# A nanobody against the Haladaptatus haem-NO-binding protein

The target is a haem-NO-binding protein from Haladaptatus, or one domain of it: MAQMATAGAEVKGDSLSSLVEGVSRLSDAYRKRVIDVLDSHGIPEPQPGEWYSLEGAINALDELVDVIGPRTVKTIGKEIPETVEWPPAIDNVEAALTALDDVYQMHHRGDVGYYEFEKTGETSGRMVCETPYPASMDQGIVEGIVKKFNNSGAFVQVEEDEAAAERTFEVSW

The starting nanobody, numbered sequentially like the target: QLQLVESGGGLVQAGGSMRLSCAASRNIGSDSVGWHRQAPGKQRELVAKIKEDKTMYADSVKGRFTISRDNTKNTVYLQMNSLKVEDTAVYYCAAFDFDEFEYYWGQGTQVTVSS

Here is the predicted structure of the unmutated complex.
Amino acid sequence: MAQMATAGAEVKGDSLSSLVEGVSRLSDAYRKRVIDVLDSHGIPEPQPGEWYSLEGAINALDELVDVIGPRTVKTIGKEIPETVEWPPAIDNVEAALTALDDVYQMHHRGDVGYYEFEKTGETSGRMVCETPYPASMDQGIVEGIVKKFNNSGAFVQVEEDEAAAERTFEVSW
Amino acid sequence: QLQLVESGGGLVQAGGSMRLSCAASRNIGSDSVGWHRQAPGKQRELVAKIKEDKTMYADSVKGRFTISRDNTKNTVYLQMNSLKVEDTAVYYCAAFDFDEFEYYWGQGTQVTVSS
């Protein structure tokens, strides 16, 4: 369940553009759906360098979950790490998961929540997602990071910890 | 180029306390600043982070470590209490510069906790 964004919080158009670009890797029909839903919430064509209402973006994404379902939104989220810009030194799963919050904070301002990664083993960890975004999108993003940066070919797992008090994903790579 | 210099490390008995300092070459009040540690044979791990007034801690240090910032001195601190042998590591300060989209690292300071 997505958290309600606070009034006055904002998201950078670069992040919204990465979402649109990510979904276009899957389907032109879904790309059009995402663009239409963003437009209906005051975000007609997200532009790099511009700032948009986080509340508007979250309402659009919540509508998207209602329309196309959480499984599809997770699939969309999985493409976002392929289209977002990463700091040049980030080249492995652990580094990327650790950096996710900094990349998130760069593209958000106001009371916007956070990601918190903790390593639990050599190739495992836990990601707490205290964001206003849909849980299915957060799960997709975590899965997409592992997919993008994992060089091993081993089976990779991201599972939500349903028992945790906060949105939490157990990750292995 | 942002420069970070750690200080305050050394030898301490288990149960003891220590404060690390990270002095920056410019104001870092808007940056995300974290303390990382690397034990021998292990990968580097984040233990605490501060951005503006918000803080995060690894579960292994919650309740024992406190990160804080003094913007008048361009310095971030890590207060480490109730130290355990497993806290032995080289501790690095890192800042994410949002304007340059880049991480900057200090050279590290050794913390050794003896039983």

Nothing here rests on measurement, as every structure and outcome is predicted.

## CDR2 and CDR3 around the target helix

Round 1 makes two changes to the binder: arginine in place of Met56 in CDR2, and histidine in place of Phe101 in CDR3. Met56 rests on target Asp101, Tyr114 and Glu116, and Phe101 on target Glu85, Trp86, Pro87 and Met106. Predicted affinity improves over the start, and this variant becomes the current lead.

Arg56 keeps target Tyr114 and forms a salt bridge with target Asp101, while His101 retains target Glu85 and Met106. Binder Lys51 gains hydrogen bonds to target Gln105 and His108, and some framework contacts lapse. The new charge pair plausibly helps, but neither change can be credited alone.

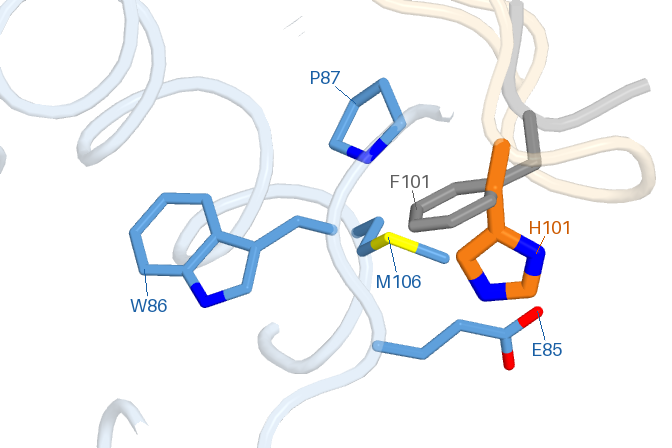
Histidine (orange) in place of binder Phe101 (gray), with target Glu85, Trp86, Pro87 and Met106 in blue. Throughout, dashed lines are the polar contacts of just the one model drawn; the text follows the consensus of the predictions, so the two can differ.

Round 2 puts arginine in place of binder Lys51, a CDR2 residue that hydrogen-bonds to the side chain of target Gln105 and the backbone of Gln105 and His108. Computed affinity decreases sharply relative to the current lead. Arg51 still bonds to target Gln105, but the backbone bonds vanish, the binder shifts, and Arg56 loses its salt bridge. The broad guanidinium group probably cannot fit where lysine's compact tip does.

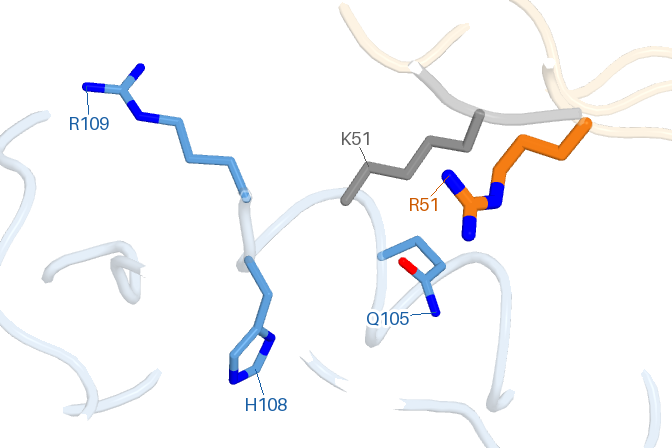
Arginine in place of binder Lys51, with target Gln105, His108 and Arg109.

Round 3 tries valine in place of binder Tyr103, which extends from CDR3 over target Pro87, Ala99 and Asp102 and hydrogen-bonds to the aspartate. Per the model, this greatly lowers affinity. No reliable arrangement of the complex emerges. Valine presumably lacks both the reach and the hydroxyl this site uses.

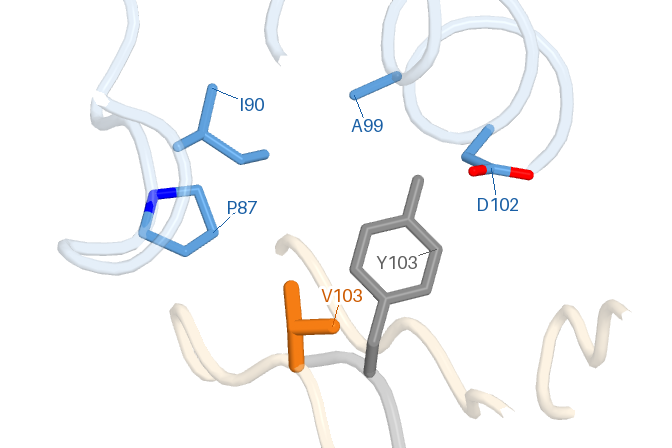
Valine in place of binder Tyr103, with target Pro87, Ile90, Ala99 and Asp102.

## The target loops flanking the helix

Round 4 sets methionine in place of binder Glu102, a CDR3 residue lying against target Pro88. In this variant the predicted hold on the target is stronger, and the change is carried forward. Met102 meets the same proline, and binder Glu52 gains a hydrogen bond to the backbone of target Gly110. A nonpolar chain likely suits the proline ring better than a carboxylate, which is costly to strip of water.

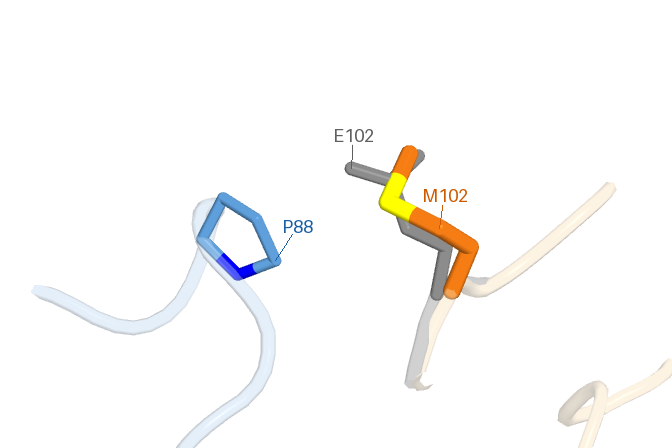
Methionine in place of binder Glu102, with target Pro88.

Round 5 puts tyrosine in place of binder Lys51, the hydrogen-bond donor to target Gln105 and His108. In summary, the prediction is a large setback. Tyr51 leans on Gln105 without any of those bonds, and neighboring binder Glu52 loses its contacts. New interactions at binder Asp59 and His101 apparently cannot make up for the missing amine.

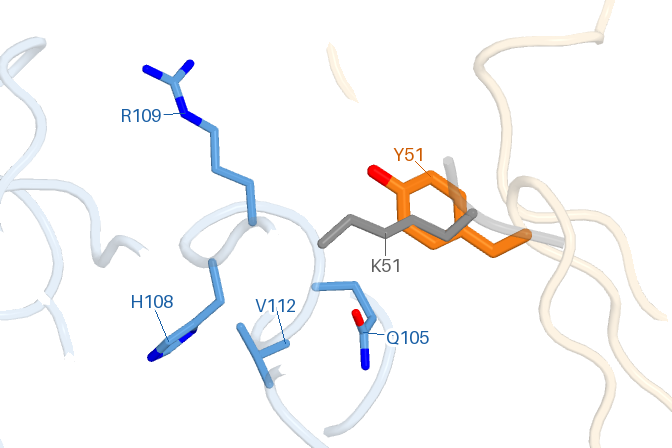
Tyrosine in place of binder Lys51, with target Gln105, His108, Arg109 and Val112.

Round 6 combines tryptophan in place of binder Glu52 with valine in place of binder Met102. The glutamate touches target Arg109 and bonds to the Gly110 backbone, while the methionine covers target Pro88. Predicted affinity is much diminished versus the current lead. The binder cannot be placed with confidence. Added bulk, a lost hydrogen bond or shorter reach could each contribute, and this round cannot separate them.

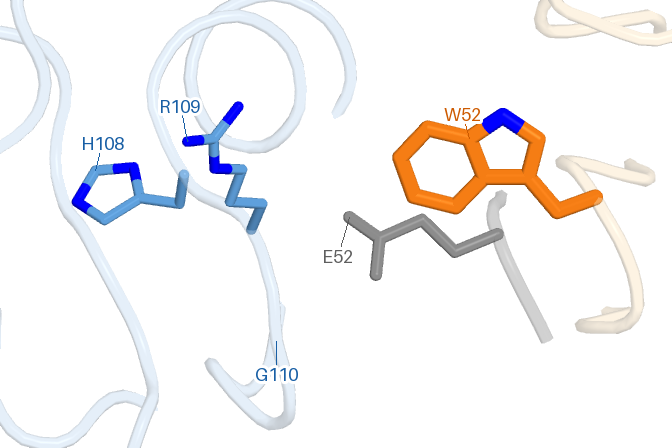
Tryptophan in place of binder Glu52, with target His108, Arg109 and Gly110.

Round 7 tries tyrosine in place of binder Lys54, a CDR2 residue that only grazes target Gly110 and Asp111. Modelled affinity decreases relative to the current lead. Tyr54 hydrogen-bonds to target Asp101 and lies against Gln105 and Tyr114, but binder Arg56 loses its salt bridge and binder Glu52 its loop contacts. The ring seems to win its contacts at the expense of more useful ones.

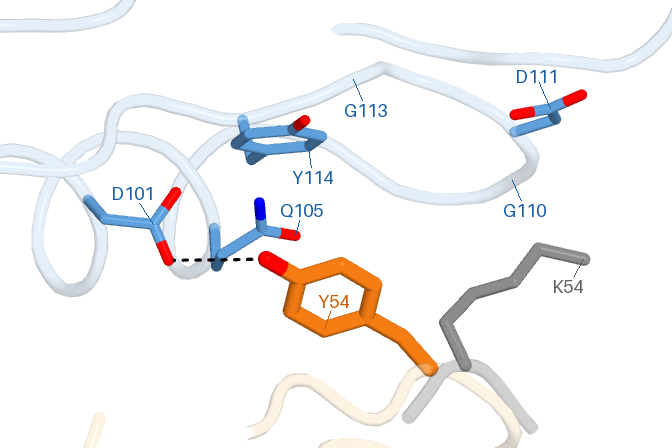
Tyrosine in place of binder Lys54, with target Asp101, Gln105, Gly110, Asp111 and Tyr114.

Round 8 puts methionine in place of binder His101, which hydrogen-bonds to target Glu85 and touches target Met106. Per the model, the change probably boosts affinity, and it joins the current lead. Met101 gives up the hydrogen bond but lies along target Glu85, Trp86, Pro87 and Met106. A flexible, nonpolar chain likely fits this mostly hydrophobic patch more closely.

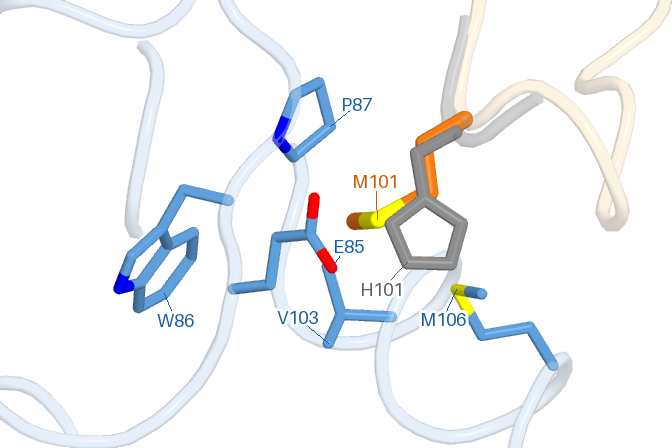
Methionine in place of binder His101, with target Glu85, Trp86, Pro87, Val103 and Met106.

Round 9 sets alanine in place of binder Lys54, which now rests against target Asp111. The predicted hold on the target is essentially unchanged, and the current lead keeps its lysine. Ala54 makes no lasting contact, which suggests that the lysine contributes little.

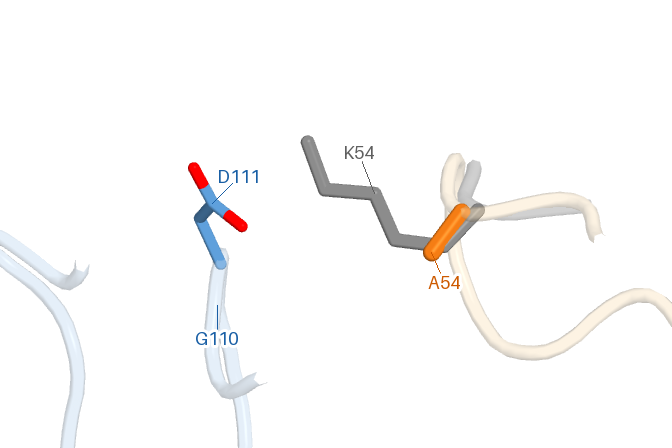
Alanine in place of binder Lys54, with target Gly110 and Asp111.

## Target Pro87, Asp102 and the Gly110 loop

Round 10 tries methionine in place of binder Tyr103, which lies on target Pro87 and Asp102 and hydrogen-bonds to the latter. The computed result is a major setback. The model finds no dependable binding geometry. Nonpolar bulk alone appears to be a poor substitute for a ring bearing a hydroxyl.

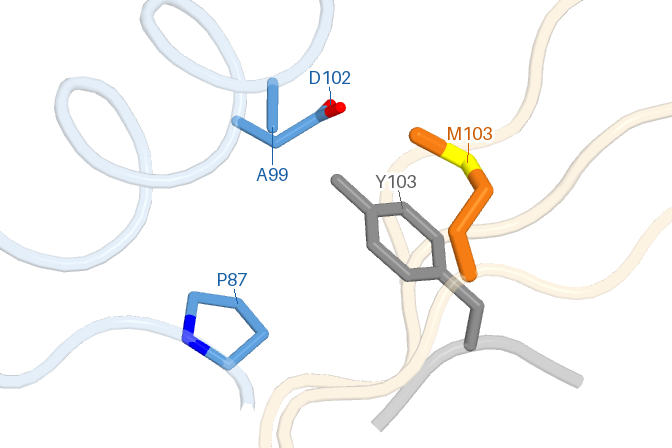
Methionine in place of binder Tyr103, with target Pro87, Ala99 and Asp102.

Round 11 puts asparagine in place of binder Tyr103, opposite the same target proline and aspartate. Predicted affinity is greatly diminished versus the current lead. Placement is again uncertain. Asparagine can donate a hydrogen bond, but is probably too short to span both partners.

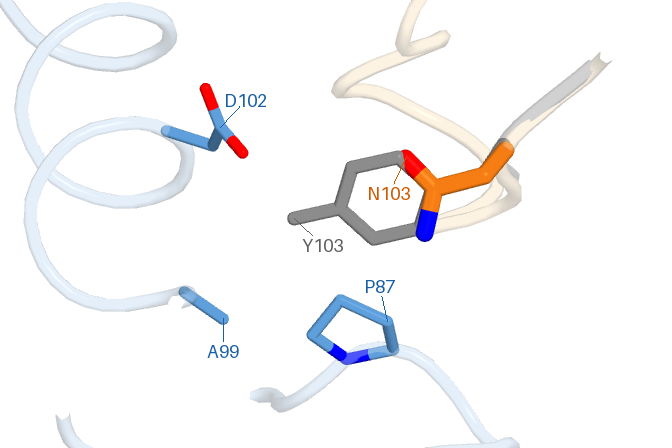
Asparagine in place of binder Tyr103, overlaid on the earlier design's pose, with target Pro87, Ala99 and Asp102.

Round 12 sets aspartate in place of binder Glu52, the partner of target Arg109 and the Gly110 backbone. Computed affinity falls far below that of the current lead. Asp52 has no persistent contact, binder Lys51 loses its bond to the side chain of target Gln105, and binder Phe96 parts from target Met106. Since the charge is conserved, the likely cause is reach, with the side chain one methylene shorter.

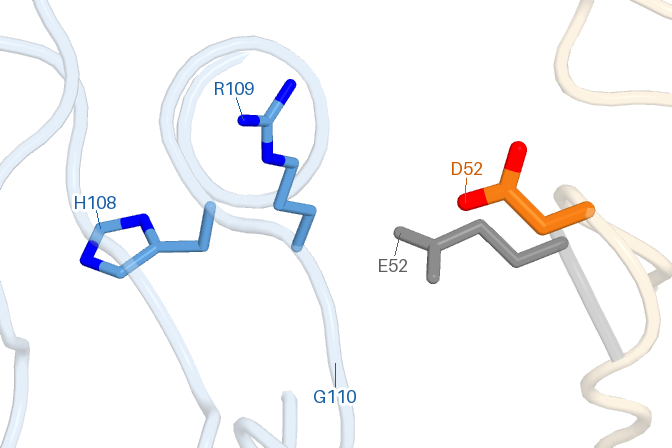
Aspartate in place of binder Glu52, with target His108, Arg109 and Gly110.

Round 13 puts phenylalanine, the starting residue, in place of binder Met101, which contacts target Glu85, Trp86, Pro87 and Met106. Per the model, this lowers affinity substantially. Phe101 touches the very same residues, so its own contacts do not explain the result. Binder Lys51 and Glu52 lose hydrogen bonding to target Gln105 and Gly110, respectively, hinting that the rigid ring affects how CDR2 sits.

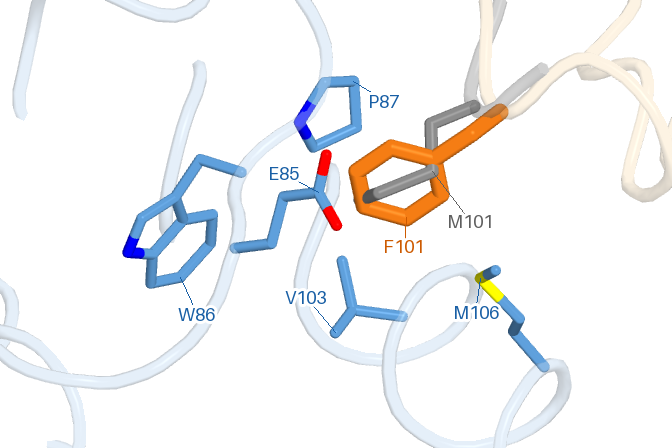
Phenylalanine in place of binder Met101, with target Glu85, Trp86, Pro87, Val103 and Met106.

## The helix face and its borders

Round 14 tries tyrosine in place of binder Phe96, whose CDR3 ring sits among target Pro87, Asp102 and Met106. In this variant the predicted hold is far weaker. No trustworthy complex is available to show why. The added hydroxyl may crowd a snug site or be buried without a partner.

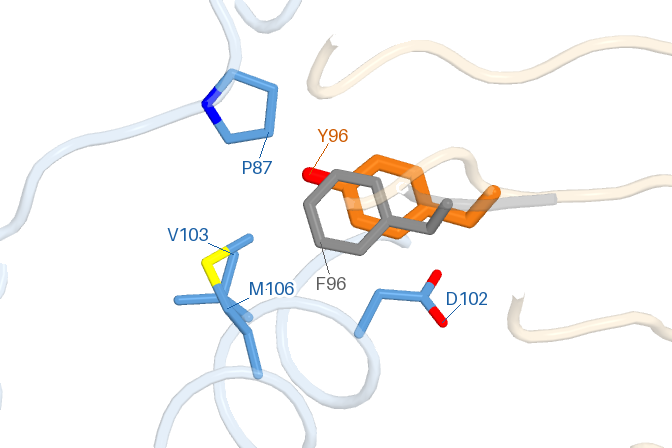
Tyrosine in place of binder Phe96, with target Pro87, Asp102, Val103 and Met106.

Round 15 puts arginine in place of binder Ser32, a CDR1 residue in light contact with target Asp102 and Gln105. The prediction amounts to a large setback. Arg32 forms salt bridges with target Asp101 and Asp102, and binder Arg56 gains one with target Glu116, yet binder Glu52 loses target Arg109 and Gly110. Binder Lys49 already pairs with those aspartates, so more positive charge may add little while the bulk disturbs CDR2.

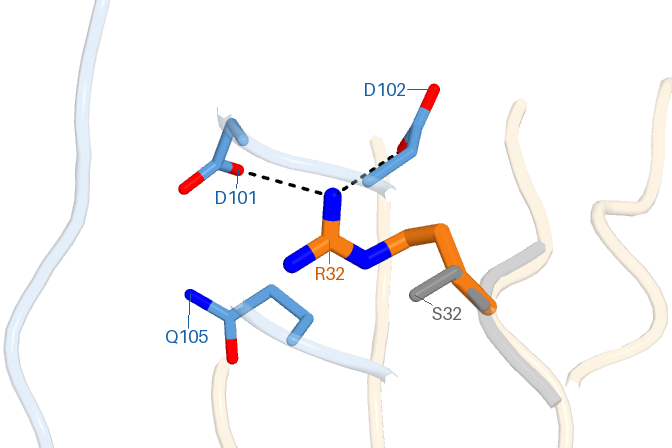
Arginine in place of binder Ser32, with target Asp101, Asp102 and Gln105.

Round 16 sets lysine in place of binder Tyr103, the ring spanning target Pro87 and Asp102. Expected affinity is severely diminished versus the current lead. The model settles on no convincing complex. Lysine could in principle pair with the aspartate, but charge apparently cannot replace a flat ring against the proline.

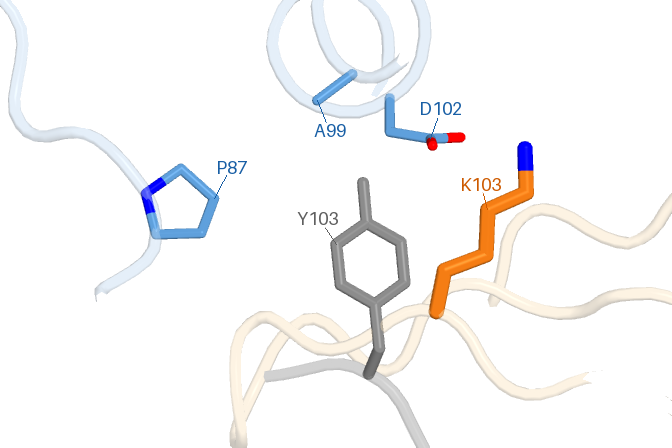
Lysine in place of binder Tyr103, with target Pro87, Ala99 and Asp102.

Round 17 tries valine in place of binder Met101, which stretches across target Glu85, Trp86, Pro87 and Met106. Modelled affinity decreases relative to the current lead. Val101 keeps all of these but Trp86, and binder Ser32 gains a hydrogen bond to target Asp102. The short, branched side chain probably leaves the patch underfilled.

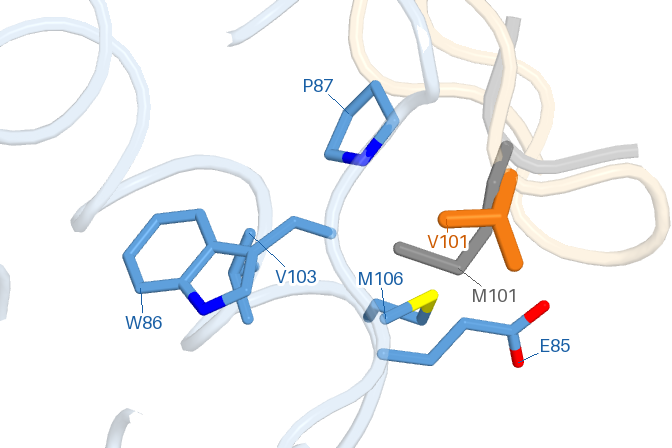
Valine in place of binder Met101, with target Glu85, Trp86, Pro87, Val103 and Met106.

Round 18 puts tyrosine in place of binder Arg56, which pairs with target Asp101 and rests on target Tyr114. Per the model, affinity drops steeply. The binder shifts, with Tyr56 meeting target Glu116 and hydrogen-bonding to Glu118 and the Phe117 backbone. Framework contacts form, but binder Lys51 loses its hydrogen bonds. The arginine's salt bridge may therefore help hold CDR2 in register.

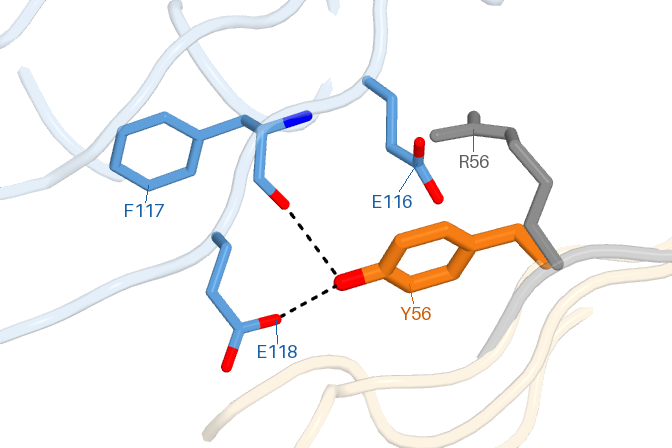
Tyrosine in place of binder Arg56, the old binder overlaid on the new pose, with target Glu116, Phe117 and Glu118.

## The interface as a whole

The best design is the lead from round 8, with arginine in place of Met56 and methionine in place of both Phe101 and Glu102. It is predicted to bind far better than the start, and its interface is modelled with confidence.

Its sequence: QLQLVESGGGLVQAGGSMRLSCAASRNIGSDSVGWHRQAPGKQRELVAKIKEDKTRYADSVKGRFTISRDNTKNTVYLQMNSLKVEDTAVYYCAAFDFDEMMYYWGQGTQVTVSS

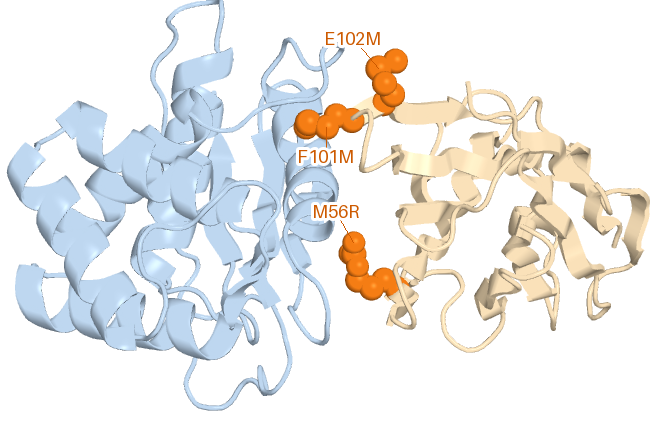
The final complex, with the target pale blue, the binder pale orange and the side chains that differ from the start as orange spheres.

In the binder's CDR2, the predictions favor charged side chains of particular length and shape. Lys49 and Arg56 answer the target's acidic patch at Asp101 and Asp102, Lys51 bonds to target Gln105 and His108, and Glu52 reaches target Arg109 and Gly110. Binder position 54 accepts lysine or alanine.

In the binder's CDR3, they favor close nonpolar packing: flexible methionines at 101 and 102 along the target loop from Glu85 to Pro88, phenylalanine at 96, and tyrosine at 103 to cover target Pro87 while bonding to Asp102. Binder Phe98 covers target Gln105 and Met106, although, like Lys49, it is never varied.

The predictions argue against replacing binder Lys51 or Tyr103, shortening Glu52, adding a hydroxyl to Phe96, or placing a ring or a short branched chain at 101. They also disfavor arginine at 32 and tyrosine at 54 or 56, each of which makes new contacts while existing CDR2 bonds are lost.